# Reshaping a minibinder for a STAS/SEC14 domain

The target is a STAS/SEC14 domain-containing protein from Robertkochia.

Target sequence: MEAFPPFPEKLIDTEKIDTGTFYIYPGFVIGIISEGANLKLEQLSSLVLLYEKYFSTKDFVYISYRVNSYSIDPTVYPYLLEIKTLKGIAVVTEKESFRQNFQIEKVFYSGNIRIFPTILEAISWANSMVD

Starting binder, the first baseline: MNFEEMEEYLEEIKEEIENIENNIESFREINKKIYRFALYLVRRLEELKESGKKKDKKEAKKVEKNIKVAYELAMKLYSKFKEYLEEEEEEEEQ

Here is the predicted structure of the unmutated complex.
């Protein structure tokens, strides 16, 4: 059970799928990818259905809350750039290994992407990107 | 695209990775090329699996093999890009 510090936004829904658990809010999604997952295009079809359900016409930020170890195939990043309502990606981590991965991710994802040590800072940024 | 053409295209991408110019745009362009082809293969696999025909099950296995190769090429590109970044950091420190 993941516990977040309190914030004013209210949870719309929780989606648990093979790749992870996604907490849906009005203007952002907090995603926690499963331990040992390998994100490839094949796994993104269920994520497409998730985004179509909640954000087909509403702008949002994806908040990647990195508490588990997993890998992302580089072909995922061009796919994410094609999601018109996705206004940014926030990476939340305090671990050095994830900071190193971010240096590569920010090059392959040419859209708005930032790294934060806390979920509250990421939420603040997310709200600024969709307002 | 037939199976032989798929394998030829993957071999072309492999050579592009091996001969890549060390700059960010080159890495992005090849990654985008791999993405478009991998997406095509994934969609083709979905069509073959929904067919139900025995012939299409054999073709699906061949497409799955090529999808795996595409992902391996993407990881090869990633490794070369990581090396490029490490080399730039060393040069800036010198």
């Amino acid at each position: 059970m993941e516990a977040f510090p309190p914030f004013p936004e209210k949870l719309i829904d929780t989606e648990k799928i093979d790749t992870g658990t996604f907490y849906i809010y009005p203007g952002f999604v907090i995603g926690i990818i499963s331990e040992g997952a390998n994100l490839k295009l094949e796994q993104l079809s269920s994520l497409v259905l998730l985004y179509e359900k909640y954000f087909s016409t509403k702008d949002f930020v994806y908040i990647s809350y990195r508490v588990n170890s997993y890998s992302i195939d580089p072909t995922v990043y061009p796919y994410l750039l094609e999601i018109k309502t996705l206004k940014g990606i926030a990476v939340v981590t305090e671990k050095e290994s994830f900071r190193q991965n971010f240096q590569i991710e920010k090059v392959f994802y040419s859209g708005n992407i930032r790294i934060f040590p806390t979920i509250l800072e990421a939420i603040s940024w997310a709200n600024s990107m969709v307002d | 695209m037939n199976f032989e053409e798929m394998e030829e295209y993957l071999e072309e991408i492999k050579e592009e990775i091996e001969n890549i110019e060390n700059n960010i745009e080159s890495f992005r362009e090849i990654n985008k090329k791999i993405y478009r082809f991998a997406l095509y293969l994934v969609r083709r696999l979905e069509e073959l699996k929904e067919s139900g025909k025995k012939k299409d099950k054999k073709e699906a296995k061949k497409v799955e093999k090529n999808i795996k190769v595409a992902y391996e090429l993407a990881m090869k590109l990633y490794s070369k890009f990581k090396e490029y970044l490490e080399e730039e950091e060393e040069e800036e420190e010198q």

The structures and the effects on binding described here are all computed: presumably reasonable guesses from a structure prediction model, not measured results.

## Helix 3 beside the target's D73

Problem: M75 sits on the binder's helix 3. How is binding predicted to shift, if at all, with the M75R variant?

Solution: It shifts downward in the prediction, so the baseline keeps M75. The methionine only grazes the target's D73 and P74, and the model finds no reliable placement for the arginine variant. A positive charge near D73 might have been expected to help, so the contacts don't explain this result.

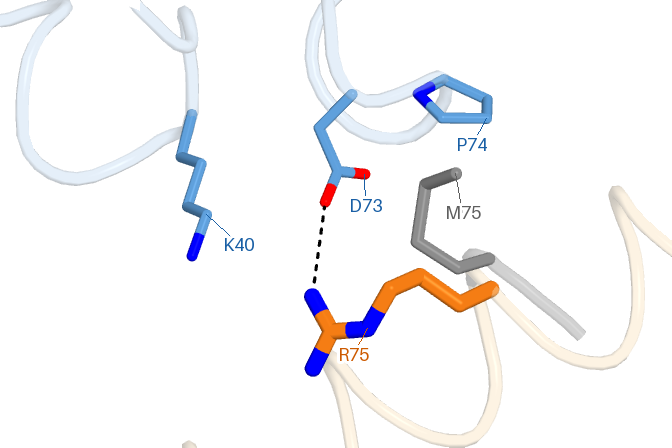
Close-up of M75R with the target's K40, D73 and P74; the old side chain is gray, the new one orange and the target's residues blue. Each close-up shows one of several predicted models, with close polar atoms joined by dashes; a bond that most other predictions lack is treated as absent in the text.

## Helix 2 across from the target's T75

Problem: I34 is on the binder's helix 2. Would you keep the I34M variant or drop it?

Solution: Drop it; predicted binding suffers, and I34 stays. In the baseline this isoleucine rests against the target's T75. With methionine, the model can't place the binder with confidence. Perhaps the longer, more flexible side chain fits less neatly against T75 than compact isoleucine does.

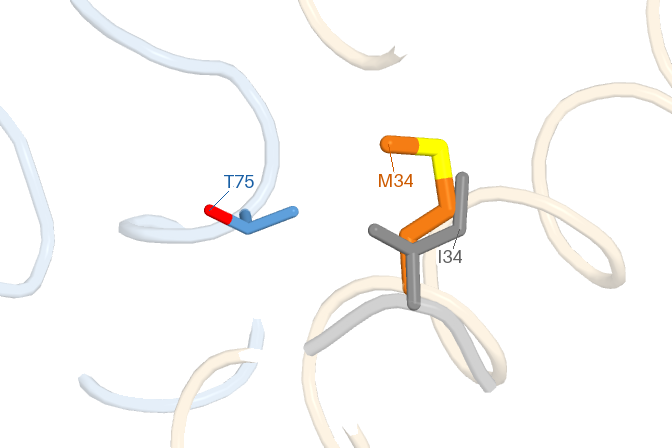
Close-up of I34M beside the target's T75.

Problem: Y35 is the next residue along helix 2. Hypothetically, would Y35H make this binder better or worse at binding the target?

Solution: Worse, according to the model, so the baseline is unchanged. Y35 lies against the target's L41, T75, P78, Y79 and E82, and also hydrogen-bonds to E82. The histidine variant has no dependable pose. Histidine's smaller ring probably can't replace both the broad contact and the hydrogen bond.

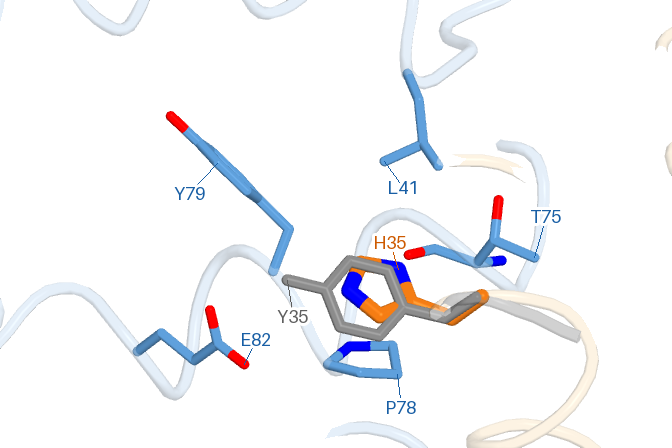
Close-up of Y35H, laid onto the earlier design's pose, with the target's L41, T75, P78, Y79 and E82.

## Helix 3 along the target's K40 to E42

Problem: Y71 is on the binder's helix 3. Does binding shift, in the model's view, with the Y71F variant?

Solution: It shifts downward, and Y71 remains in the baseline. The tyrosine packs against the target's K40 and E42 and hydrogen-bonds to the backbone of L41 and E42. Phenylalanine keeps the aromatic ring but lacks the hydroxyl needed for those hydrogen bonds, a likely reason for the loss. The variant's own pose is too uncertain to read.

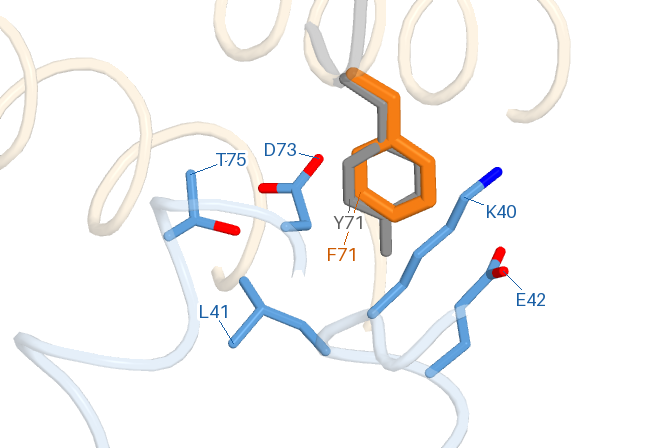
Close-up of Y71F, laid onto the earlier design's pose, with the target's K40, L41, E42, D73 and T75.

Problem: This step makes three changes together, I34A+Y35N on helix 2 and Y71F on helix 3. Keep the variant or drop it?

Solution: Drop it; binding is predicted to suffer, and none of the three changes is carried forward. The baseline's contacts at these positions run from the target's K40 to E82, and the model offers no trustworthy pose to replace them. All three side chains lose size or a polar group, which may weaken the interface. Y71F also does worse alone, but the shares of I34A and Y35N can't be separated.

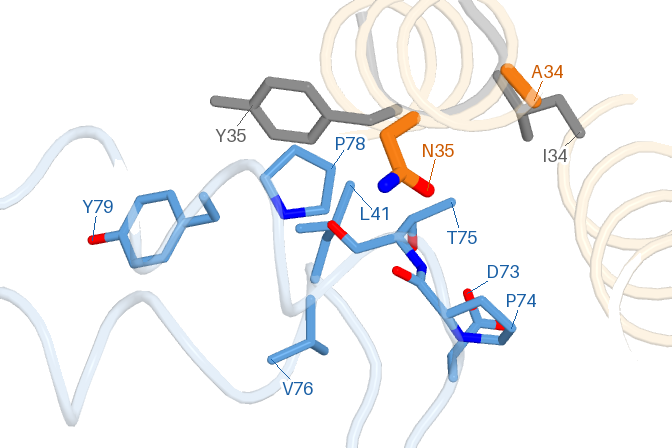
Close-up of I34A and Y35N, laid onto the earlier design's pose, with the target's L41, D73, P74, T75, V76, P78 and Y79.

## Helix 3 between the target's P74 and I104

Problem: Y78 is on the binder's helix 3. Would Y78L make this binder worse at binding the target, or better?

Solution: Far better, the model predicts, so L78 joins the baseline. The listed contacts are the same before and after: both side chains pack against the target's P74 and I104. The contacts alone therefore don't account for so large a gain. One possibility is that a smaller, wholly apolar side chain suits these two apolar neighbors better than a bulky ring with a hydroxyl.

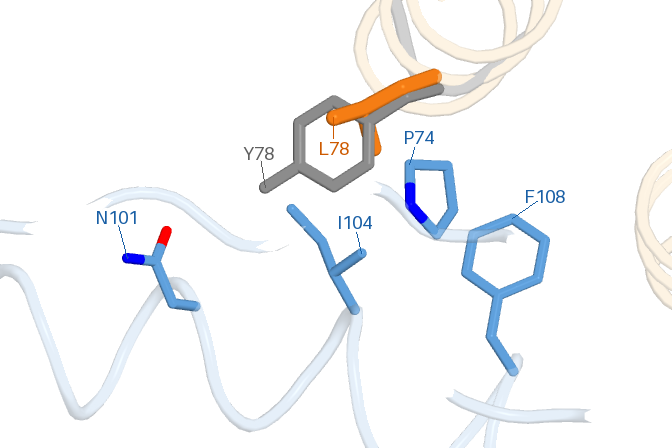
Close-up of Y78L with the target's P74, N101, I104 and F108.

## Helix 2 again, then helix 1

Problem: I24L+Y35F+L45M places three changes along helix 2. Can you tell how binding is expected to shift?

Solution: It shifts sharply downward, and the baseline keeps I24, Y35 and L45. I24 packs against the target's V107, Y35 has its wide contact and its hydrogen bond to E82, and L45 has no steady contact with the target. No confident placement emerges for the variant. Losing the tyrosine's hydroxyl, and with it the bond to E82, may contribute, but the step can't assign blame among the three.

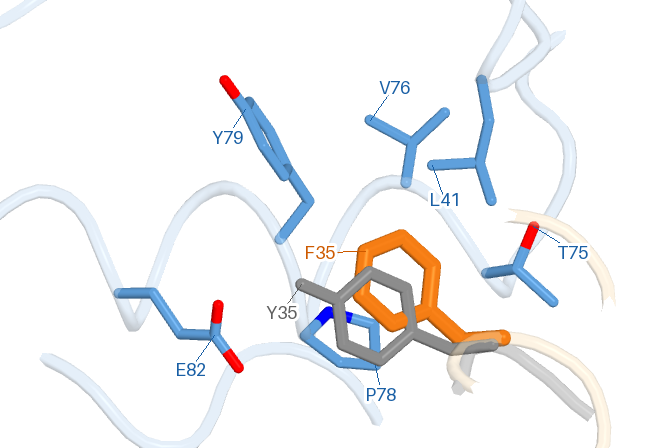
Close-up of Y35F, laid onto the earlier design's pose, with the target's L41, T75, V76, P78, Y79 and E82.

Problem: F3 is on the binder's helix 1. Would you keep the F3L variant or drop it?

Solution: Drop it; predicted binding suffers, and F3 stays. Neither the phenylalanine nor the leucine makes steady contact with the target, so the interface doesn't explain the result. An effect within the binder itself is possible, but nothing here shows one.

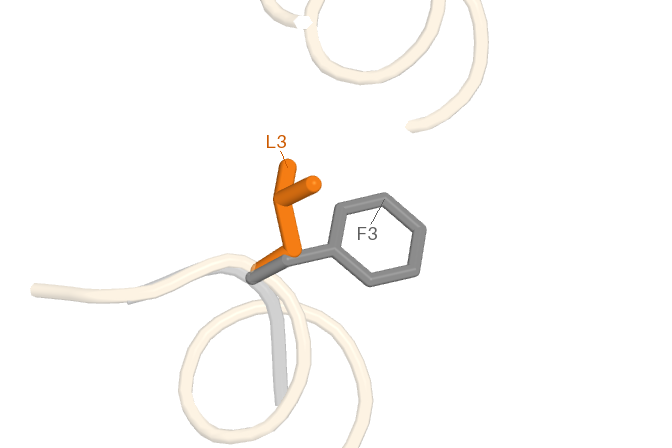
Close-up of F3L, with no target residue close enough to be drawn.

## Helix 2 near the target's L41 and E82

Problem: Y35S+L39R on helix 2 is combined with M75R on helix 3. Hypothetically, does the trio make the binder better or worse?

Solution: Better, by the model's estimate, and all three changes enter the baseline. S35 gives up much of the tyrosine's contact but still touches the target's T75 and P78, and hydrogen-bonds to the backbone of T75. L39 only brushed the target's L41; R39 packs against L41 and Y79 and forms a salt bridge with E82. That pairing of opposite charges may make up for the lost tyrosine. R75 has no steady contact, and the gain belongs to the trio.

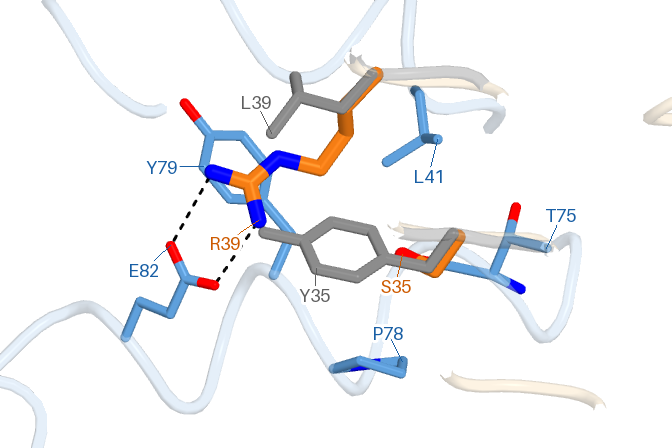
Close-up of Y35S and L39R with the target's L41, T75, P78, Y79 and E82.

Problem: R39 can now be tested by itself. What does the R39G variant do to binding, if anything?

Solution: It shifts binding strongly downward in the prediction, so R39 stays. Glycine has no side chain to reach E82, and only light touches on the target's L41 and Y79 remain. Losing both the charge and the bulk is a plausible reason for the drop. In this baseline, at least, R39 appears to matter a great deal.

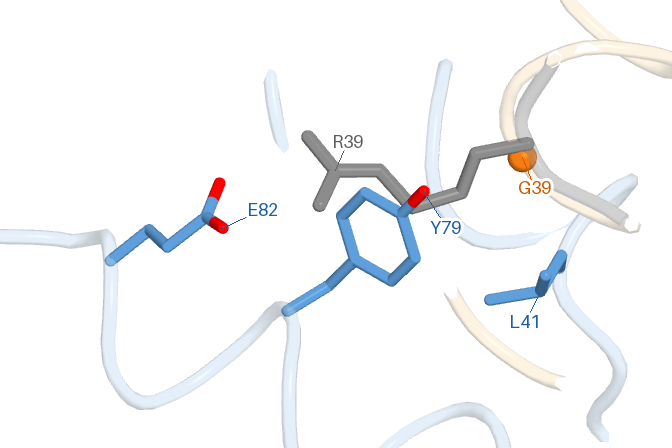
Close-up of R39G with the target's L41, Y79 and E82.

Problem: Y71 on helix 3 comes up again, this time as Y71K. Keep it or drop it?

Solution: Drop it; the model expects binding to suffer badly, and the baseline retains Y71. The tyrosine packs against the target's K40 and hydrogen-bonds to the backbone of L41 and E42. The lysine variant has no clear pose. Lysine would bring a positive charge close to the positive K40 and give up the aromatic ring, which probably suits this spot poorly.

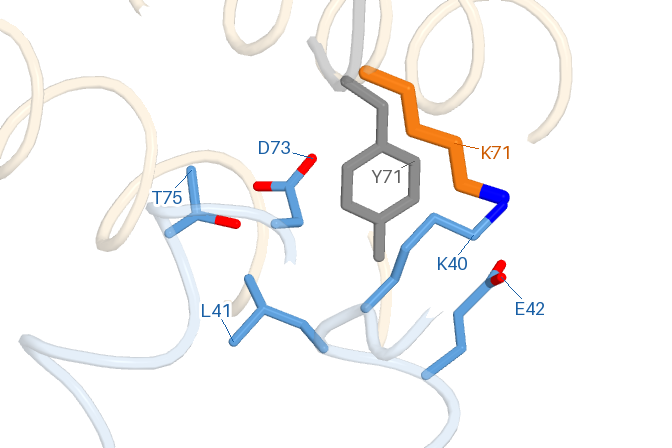
Close-up of Y71K, laid onto the earlier design's pose, with the target's K40, L41, E42, D73 and T75.

Problem: V42 is on helix 2, one turn beyond R39. Would V42I make the binder worse, or better?

Solution: Better, the prediction says, and I42 becomes part of the baseline. Valine only skims the target's E42, while isoleucine packs against both L41 and E42. The slightly larger apolar side chain likely covers more of the target here, L41 especially.

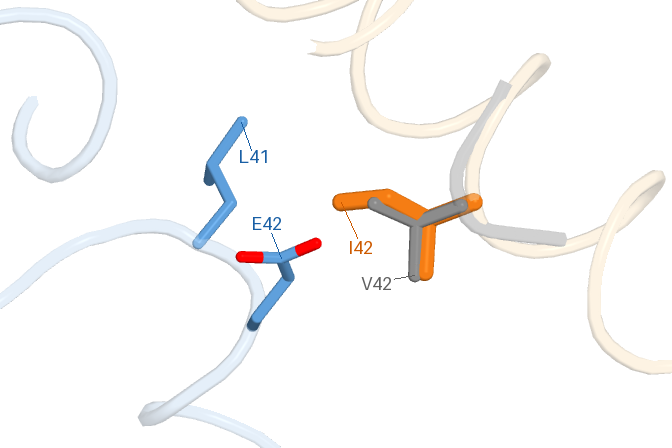
Close-up of V42I with the target's L41 and E42.

Problem: R39Y+I42V on helix 2 is joined by L85M on helix 3. How might binding shift with this variant?

Solution: It shifts far downward in the model, and the baseline keeps R39, I42 and L85. Y39 still packs against the target's Y79 but loses L41 and the salt bridge with E82. V42 has no steady contact, and M85 brushes Q103 and I104 where L85 brushed I104 alone. Swapping a charged side chain for a neutral one opposite E82 is a likely factor, though the changes were made together.

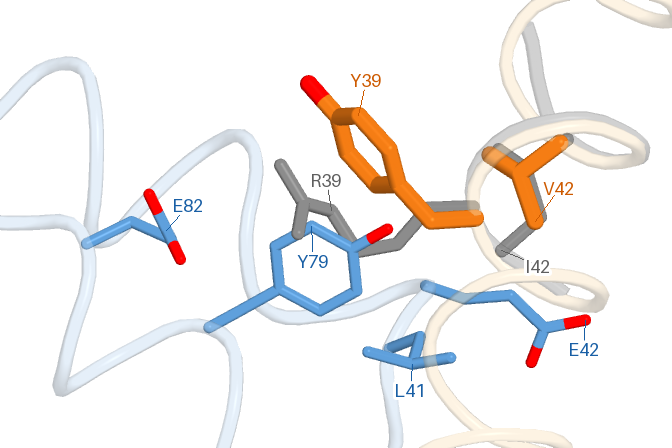
Close-up of R39Y and I42V with the target's L41, E42, Y79 and E82.

## Both helices toward the target's I104, V107 and F108

Problem: A38D on helix 2 is paired with F81E+K82Q on helix 3. Would you keep this variant or drop it?

Solution: Drop it; predicted binding suffers heavily, and nothing is carried forward. F81 packs against the target's I104, V107 and F108, K82 packs against I104, and A38 lightly touches L41. The model can't settle on a pose for the variant. A charged glutamate seems a poor match for F81's apolar surroundings, but the three effects remain entangled.

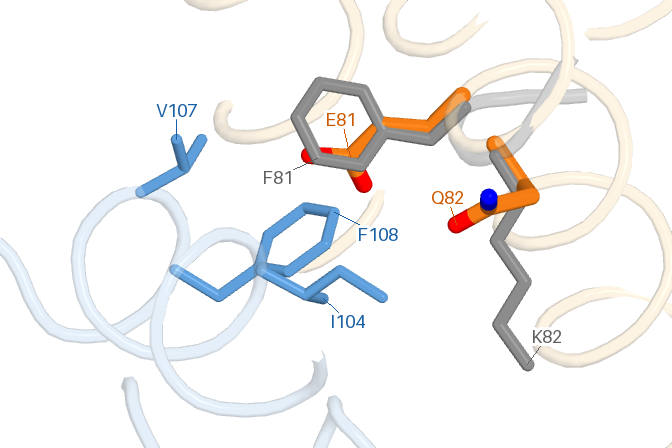
Close-up of F81E and K82Q, laid onto the earlier design's pose, with the target's I104, V107 and F108.

Problem: R28 is on helix 2. Does R28E make this binder better or worse at binding the target?

Solution: Much worse, in the model's estimate, so R28 stays. The arginine hydrogen-bonds to the backbone of the target's V107; glutamate only packs against V107, and the whole pose shifts. I24 loses V107, F27 loses F108, and N31 trades its hydrogen bond to the backbone of P74 for one to V107. A38 and R39 gain contact with P78. Reversing the charge probably removes an anchor that these gains don't replace.

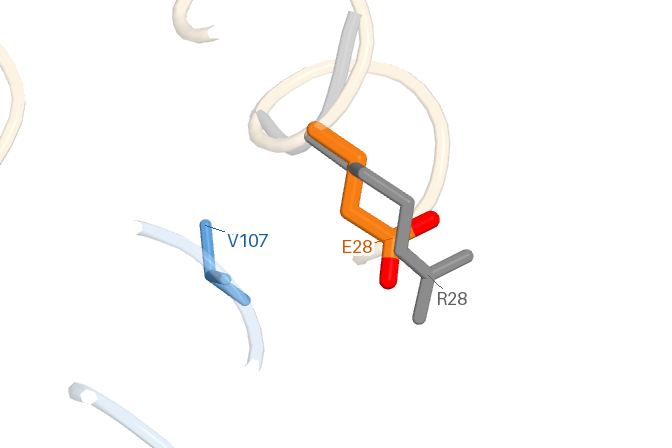
Close-up of R28E beside the target's V107, with the old binder laid onto the new pose.

## Helix 3 back at the target's P74

Problem: A74 is on helix 3, facing the target's loop. How does binding shift, if at all, with the A74E variant?

Solution: It shifts far downward, the model predicts, and the baseline keeps A74. Alanine lightly touches the target's D73, P74 and T75. Glutamate packs against P74, but the pose moves: I24 and R28 lose V107, and F27 loses F108. N31 gains a hydrogen bond to the backbone of F108, and R39 reaches the target's P78 and L81. A larger, negative side chain beside the negative D73 may be what pushes the binder away.

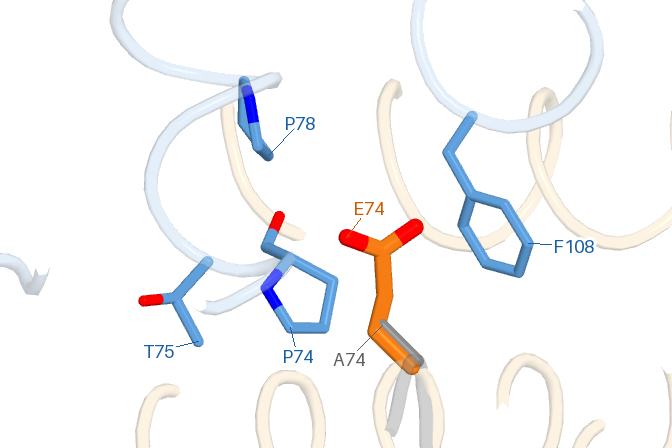
Close-up of A74E with the target's P74, T75, P78 and F108, with the old binder laid onto the new pose.

Problem: R28K+R39E on helix 2 is combined with L78F on helix 3. Keep the variant or drop it?

Solution: Drop it; binding is predicted to suffer greatly, and the baseline stands. It has R28 bonded to the backbone of V107, R39 in its salt bridge with E82, and L78 against P74 and I104. None of the replacements can be placed confidently. R39E would set two negative charges against each other at E82, a plausible problem, but the step can't separate it from the other two changes.

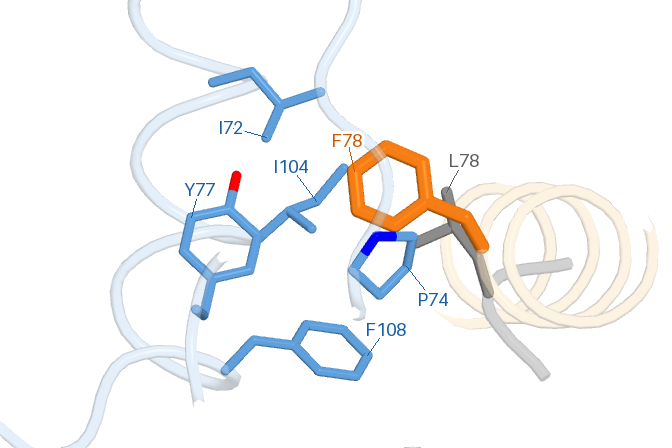
Close-up of L78F with the target's I72, P74, Y77, I104 and F108.

## The finished interface

The final design is the starting binder with Y35S, L39R, V42I, M75R and Y78L, and it is predicted to bind far better than the start.

Final binder: MNFEEMEEYLEEIKEEIENIENNIESFREINKKISRFARYLIRRLEELKESGKKKDKKEAKKVEKNIKVAYELARKLLSKFKEYLEEEEEEEEQ

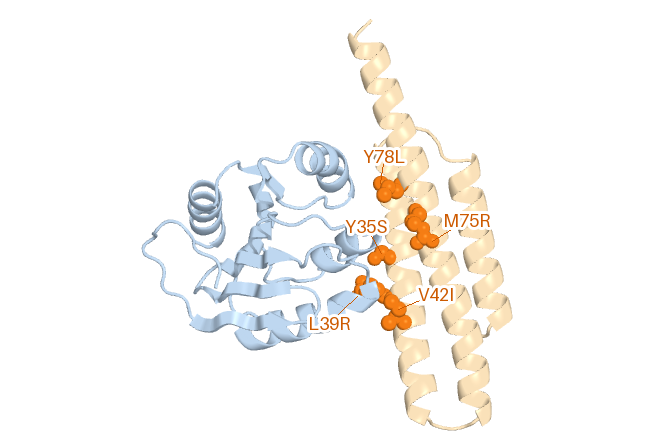
The whole final complex, with the target pale blue, the binder pale orange and the side chains that differ from the start shown as orange spheres.

## What this target wants from a binder

The predictions favor two binder helices with distinct jobs. On helix 2, position 39 wants a positive charge to meet the target's E82: removing R39 alone is costly. Position 42 favors isoleucine over valine against L41, and position 28 favors arginine, which holds the backbone of V107. I34 looks better left alone than changed to methionine. Serine at 35 works alongside R39, but its own share is untested.

On helix 3, Y71 needs both its ring and its hydroxyl near K40 to E42, since neither phenylalanine nor lysine does its job. Position 78 favors leucine over tyrosine, and position 74 favors something as small as alanine. F81 seems suited to the apolar patch of I104, V107 and F108, though it was changed only in company.

The things to avoid are negative charge at 28 or 74 and, more tentatively, at 39 or 81. Arginine at 75 remains unresolved: it does worse alone in the starting design, yet belongs to a trio that does better.